Engineer: The site on this Bradyrhizobium ester cyclase mixes hydrophobic strand residues with acids and bases. How does a minibinder cover the oily parts while accommodating those charges?

The target: MACATGNGSPAASAETVGSLLLDRYVAAVNAHDTAKFPELFTETYIQHSGRSPSGLSAQIENFHRILVSMPDVQLRVDDRIIAGDKVVARTTYSATHTQTIRDVPPTGKAFTFRTIDIWRVENGKFAEHWDLTDLSEVLNKLRGG

The starting binder: MTPEEQALARRFKDAFGMDPARVEVGPNSVTYTSASGDGTSRVEREPDSFKLFLRDADDDDADEYAEVTFTPEEFAKIASGFRPR

This is the structural model for those sequences.
Amino acid sequence: MACATGNGSPAASAETVGSLLLDRYVAAVNAHDTAKFPELFTETYIQHSGRSPSGLSAQIENFHRILVSMPDVQLRVDDRIIAGDKVVARTTYSATHTQTIRDVPPTGKAFTFRTIDIWRVENGKFAEHWDLTDLSEVLNKLRGG
Amino acid sequence: MTPEEQALARRFKDAFGMDPARVEVGPNSVTYTSASGDGTSRVEREPDSFKLFLRDADDDDADEYAEVTFTPEEFAKIASGFRPR
Repeated sequence: MACATGNGSPAASAETVGSLLLDRYVAAVNAHDTAKFPELFTETYIQHSGRSPSGLSAQIENFHRILVSMPDVQLRVDDRIIAGDKVVARTTYSATHTQTIRDVPPTGKAFTFRTIDIWRVENGKFAEHWDLTDLSEVLNKLRGG
Repeated sequence: MTPEEQALARRFKDAFGMDPARVEVGPNSVTYTSASGDGTSRVEREPDSFKLFLRDADDDDADEYAEVTFTPEEFAKIASGFRPR
């Protein structure tokens, strides 16, 4: 037959790509292992949070700082929406306050804090990131005001 | 914004919900500011898009809000897709 009738598998949808990317990120975070971050973040990774510089290397360094501060940190995704090239997630982080974090001395208490994250996906990787967090509020309550 | 768009903007803001101390509704925007000052977010309607502007408390000295733009289809999906708190 001169024309093959079979189509290859459809390209993964933006929804599938974004959701899988988020799952892989969560798995890497919960494994406490940045070895796969070059597969998850673009080299230029634009970070709009004022607490971290942009770039893949900066993202790896930032996560290592998080592990120093919260050696037992775990991440749970509470809700996710994939919309076009955007991945939006509501998350909860859990940790034990065994280290000084943002000038708050350790209290020994278990705590949680929440984030809202927005990523823009480009070529199957996170390319840009915006967020909000209540970490400062939670730390103030741990300090006792 | 229409009443329907305002309702969607409120659900969108609830998805980004810090404990809102102040909600300000304008003709083309909804702004939430947390009670602790941990963050401010504002949704603005533009002719062909919606914009979300973010500043958390740690960035109070920043010159500008961080800005993300959504198509109307993206905005509607996000606003309708998050579960209520």

Analyst: The structures and outcomes here are all computed, with no measured affinities behind them. Each trial edits the best binder so far, the incumbent.

Engineer: Take L52K/E74N. Binder L52 grazes target I118, while E74 rests on target A83 and G84 and pairs with K86.

Analyst: That ranks far worse, and no reliable pose emerges. Placing a charge near I118 may be costly, but the edits aren't tested separately.

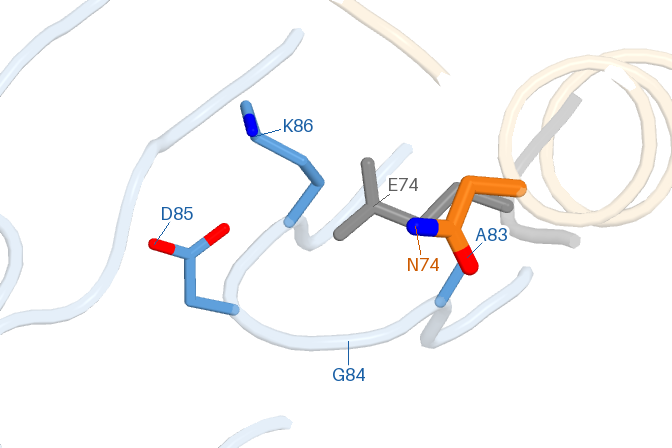
E74N overlaid on the earlier pose near A83, D85 and K86, with the old side chain gray, the new orange and target residues blue. Dashes in these pictures mark polar contacts in a single prediction; the text follows the consensus of the predictions, so the two can differ.

Engineer: And K77E/F82Y? K77 forms a salt bridge with target E15, and F82 lies against the target's D79–I81 stretch, V88 and R90.

Analyst: The pair is predicted to be harmful. E77 keeps only target A83, Y82 only D79, and binder R83 loses its hydrogen bonds. An acid near E15 plausibly adds repulsion.

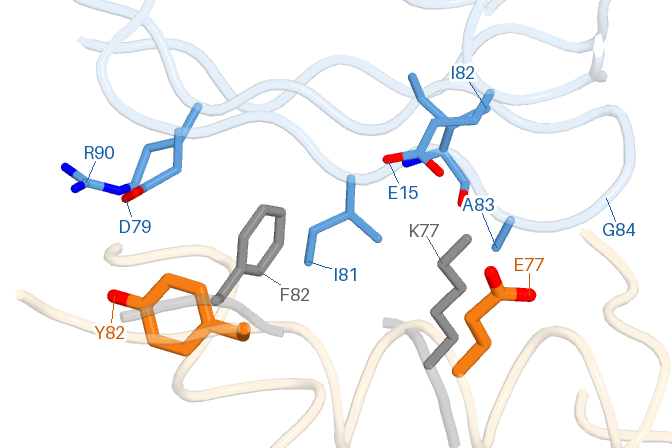
F82Y and K77E near target E15, D79 and A83.

Engineer: What about D56I/F82L? Besides F82, that replaces an aspartate paired with target R51 but close to acidic D131.

Analyst: It is predicted to be harmless, without gain. I56 skims target H48 and G50, and L82 touches I81. Relieved repulsion may offset the lost bridge.

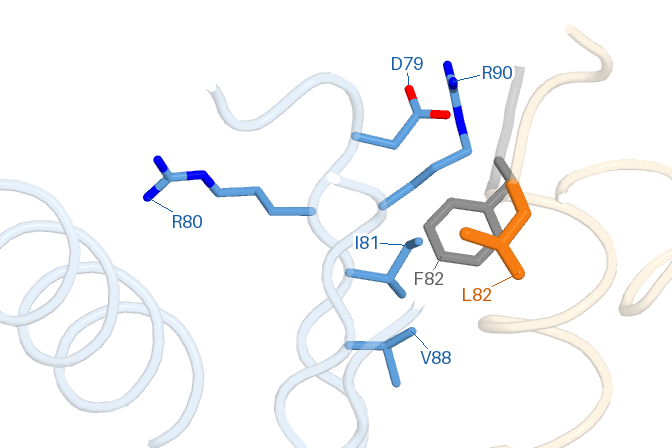
F82L near target D79, I81 and V88.

Engineer: Suppose it's D38E/F82L, where D38 only brushes target S136.

Analyst: This ranks better and becomes the incumbent. The longer E38 reaches a salt bridge with target R114, while L82 contacts D79, I81 and V88. That bridge may help, though F82L is never tested alone.

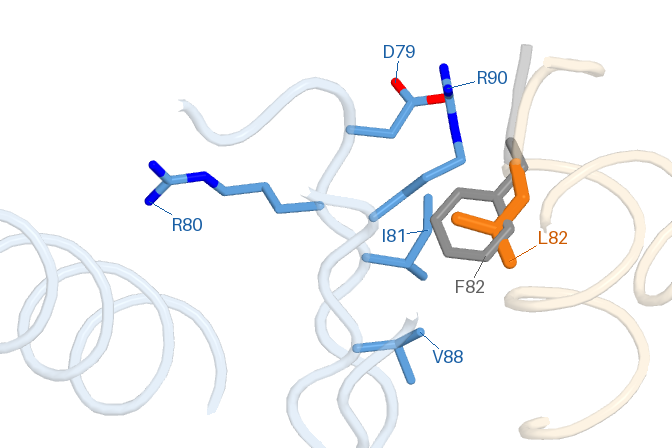
F82L beside target D79, I81, V88 and R90.

Engineer: Then G39R/D59A? G39 has no lasting contact, and D59 hydrogen-bonds to the backbone of target G50.

Analyst: These are expected to enhance affinity, and both stay. A59 gives up its bond, but R39 lies along target L132 and D134 and pairs with E137. A long, positive side chain seems suited to this acidic patch.

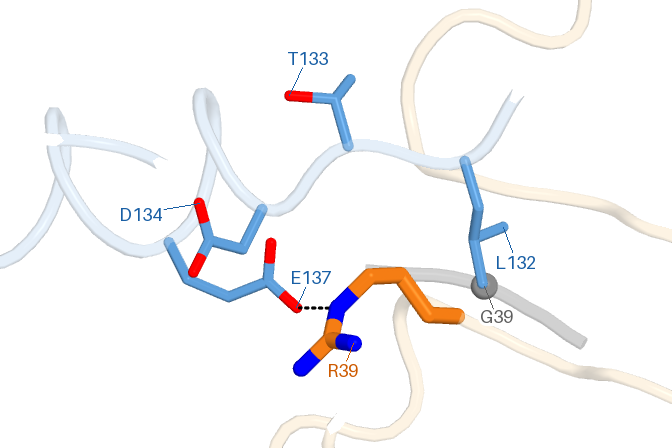
G39R near target L132, D134 and E137.

Engineer: How does V68M/E74M fare? V68 sits on target I118 and W130, and E74 still pairs with K86.

Analyst: It is predicted to be very damaging. M68 keeps those contacts and adds K86, while M74 touches A83 and K86 without a salt bridge. Binder F70 loses K86, so the methionines may disturb the local fit.

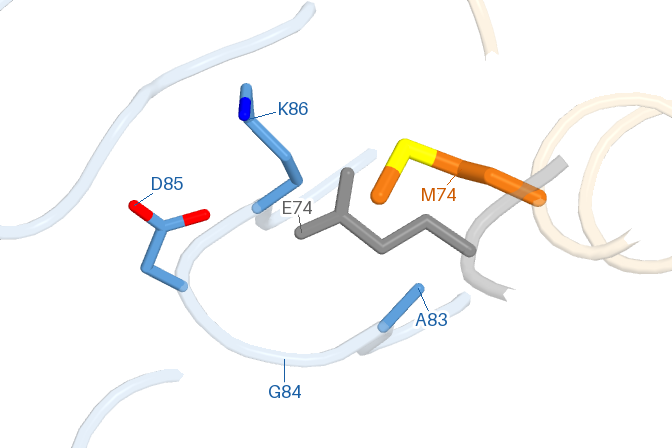
E74M near target A83, D85 and K86.

Engineer: Consider T40K/D56F. T40 grazes target L132; D56 now touches L132, pairs with R51 and bonds to the T133 backbone.

Analyst: Expect a sharp reduction in affinity. K40 still just grazes L132, and F56 lies against target H48, S49 and G50. Isoleucine was tolerated at 56 in an earlier background, so ring bulk or the added lysine may matter more than the lost acid.

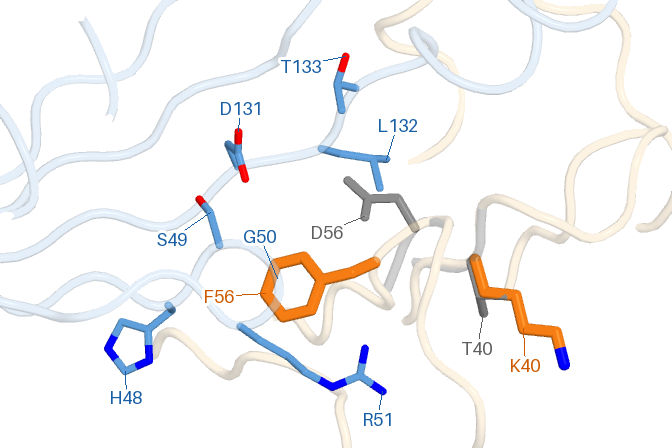
D56F and T40K near target H48, G50, R51 and L132.

Engineer: What of A66M/E74Q? A66 lightly touches target H48 and W130, and E74 sits between K86 and acidic D85.

Analyst: They are predicted to be tolerated, leaving the incumbent in place. M66 settles against H48 and W130, and Q74 hydrogen-bonds to target D85 and the A83 backbone. Those bonds may substitute for the salt bridge.

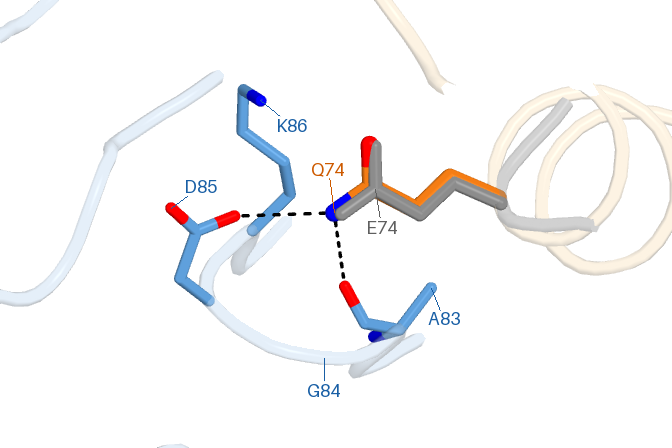
E74Q near target A83, D85 and K86.

Engineer: And A66L/G81T, with G81 just brushing target D79 and I81?

Analyst: That ranks far worse, and the pose shifts. L66 meets target I118 and W130 through L132, and T81 meets I81. Branching at 66 or replacing glycine at 81 might force the move.

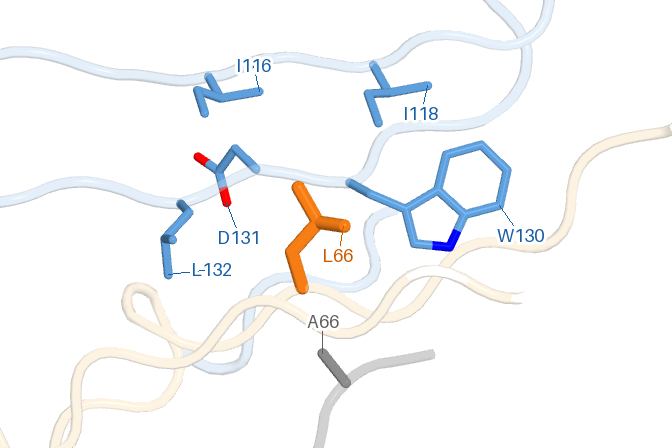
A66L near target I118, W130 and L132, with the old binder overlaid on the new pose.

Engineer: Take R39S/F70Y. R39 spans the target's L132–E137 patch, and F70 rests on target K86 and I118.

Analyst: The combination is predicted to be very harmful. S39 loses the salt bridge, Y70 keeps only glancing contact, and binder V68 leaves I118. Both patches loosen, so either edit could be responsible.

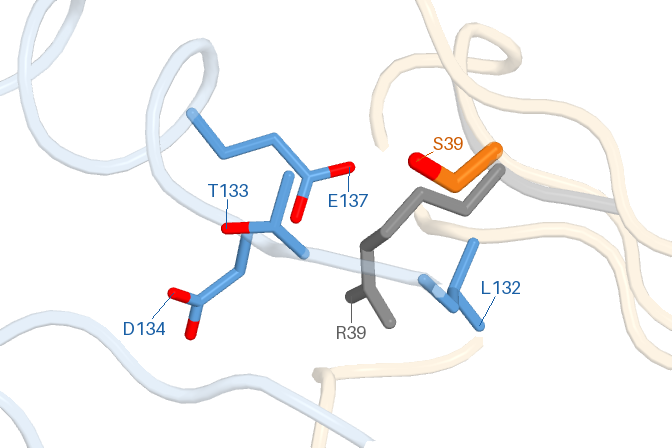
R39S near target L132, D134 and E137.

Engineer: What happens with P3A/S41L? Neither residue has a steady target contact.

Analyst: They are predicted to be advantageous and join the incumbent. Neither replacement engages the target, although binder R85 gains contact with target R114. The contacts don't readily explain the gain.

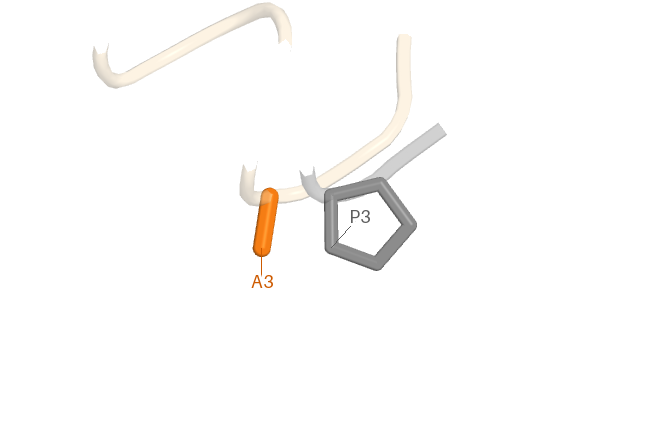
P3A, with no target residue close enough to draw.

Engineer: And K13M/P72L, at helical positions that also lack steady contacts?

Analyst: This ranks better, so both carry forward. The new residues stay off the target, but binder A15 gains a backbone bond to target R90, and F16 trades L132 for A89 and R90. An indirect adjustment of the first helix is possible.

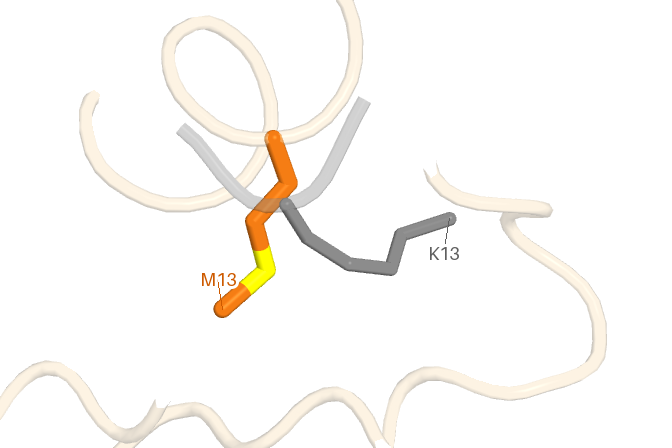
K13M, with no target residue near enough to show.

Engineer: How about A15P/L54V? A15 makes that R90 bond, and L54 lies on target L132.

Analyst: They are expected to reduce affinity greatly. V54 keeps L132, but P15's backbone bonds to target R114 instead, and binder F16 leaves A89 and R90. Proline lacks an amide hydrogen and may distort the helix.

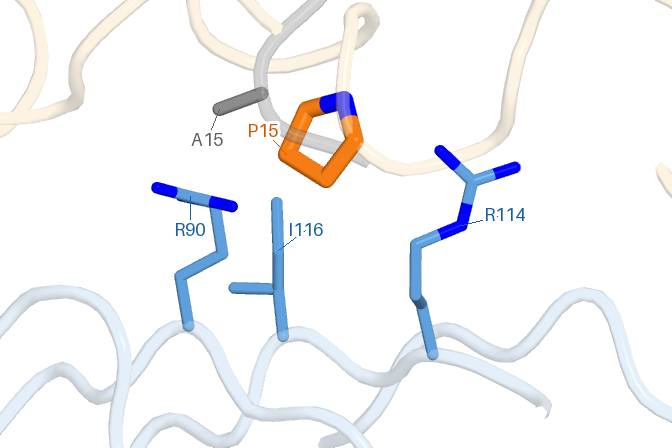
A15P near target R90 and R114, with the old binder overlaid on the new pose.

Engineer: Then D58Y/K77I? D58 pairs with target R102; K77 pairs with E15 and bonds to the I82 backbone.

Analyst: The ranking hardly moves, so the incumbent stays. Y58 spreads across target R51, R102, T133, L135 and L139, while I77 contacts I81 and A83. Added packing may compensate for the lost salt bridges.

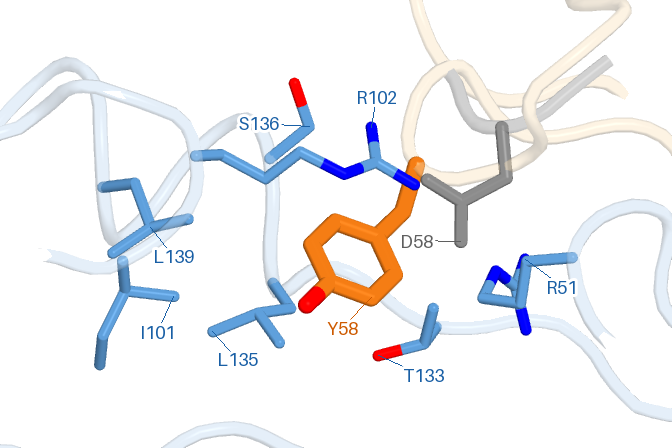
D58Y near target R51, R102, L135 and L139.

Engineer: Consider F12Y/A66V. F12 skims target V88, and A66 skims H48 and W130.

Analyst: That is predicted to be damaging. Y12 has no steady contact, V66 presses on H48 and W130, and binder R83 and R85 lose target R90. Methionine was tolerated at 66, so valine's branching or the tyrosine hydroxyl may be responsible.

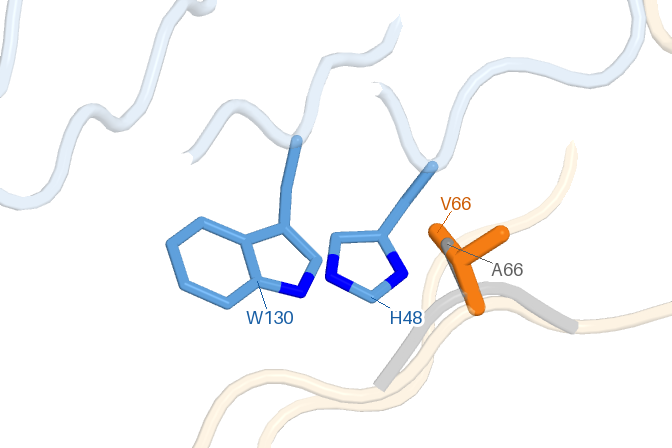
A66V beside target H48 and W130.

Engineer: What about F16N/F70Y? F16 covers target A89, R90 and I116; F70 covers K86, V88 and I118.

Analyst: It ranks far worse. N16 retains only I116, and Y70 loses V88. Making these side chains more polar probably weakens hydrophobic packing, though neither edit is isolated.

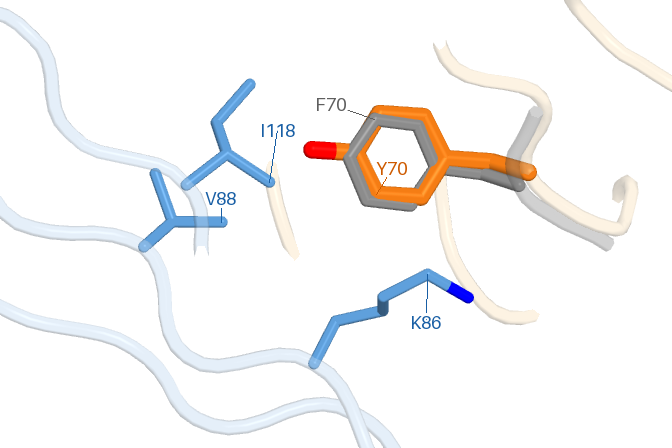
F70Y near target K86, V88 and I118.

Engineer: And D60Q/E74R? These acids pair with target R51 and K86, respectively.

Analyst: The change is predicted to be severely harmful. The pose moves, Q60 bonds to the backbone of target Q47 and S52, and R74 only brushes I81 and I82. Both bridges vanish, and K86 may repel the arginine.

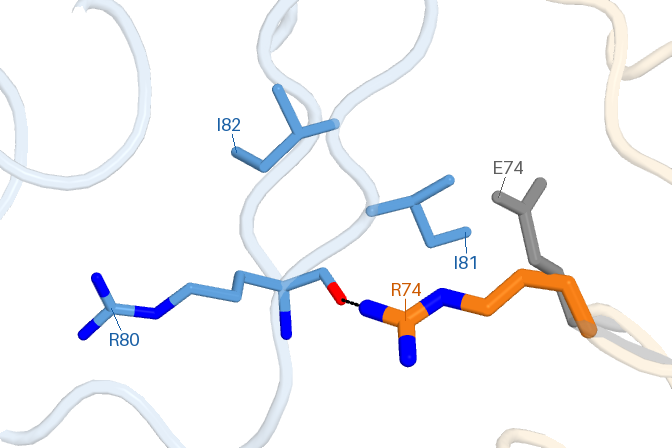
E74R near target R80, I81 and I82, with the old binder overlaid on the new pose.

Engineer: Which design comes out best?

Analyst: The one carrying P3A/K13M/D38E/G39R/S41L/D59A/P72L/F82L. It ranks far better than the start, with a confident predicted interface.

Its sequence: MTAEEQALARRFMDAFGMDPARVEVGPNSVTYTSASGERTLRVEREPDSFKLFLRDADADDADEYAEVTFTLEEFAKIASGLRPR

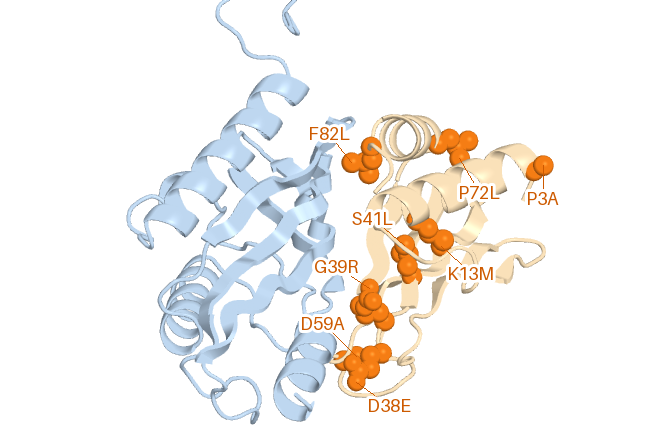
The final complex, with the target pale blue, the binder pale orange and changed side chains as orange spheres.

Engineer: So what does this target want?

Analyst: The predictions favor hydrophobic binder residues over the target's strands: F16 on A89 and I116, L54 on L132, V68 on I118 and W130, F70 on V88 and I118, and I78 and L82 around I81. Backbone bonds from binder A15, E67, T69 and R83 secure that surface.

Around it, they favor arginine at binder 39 facing target E137, an acid at 60 facing R51, and glutamate or perhaps glutamine at 74 beside K86. Binder 58 and 77 can apparently trade salt bridges for packing.

Since the edits come in pairs, the warnings are tentative: avoid proline at binder 15, polar replacements at 16 and 70, lysine at 52, an aromatic ring at 56, branched side chains at 66, and charge reversals at 74 and 77.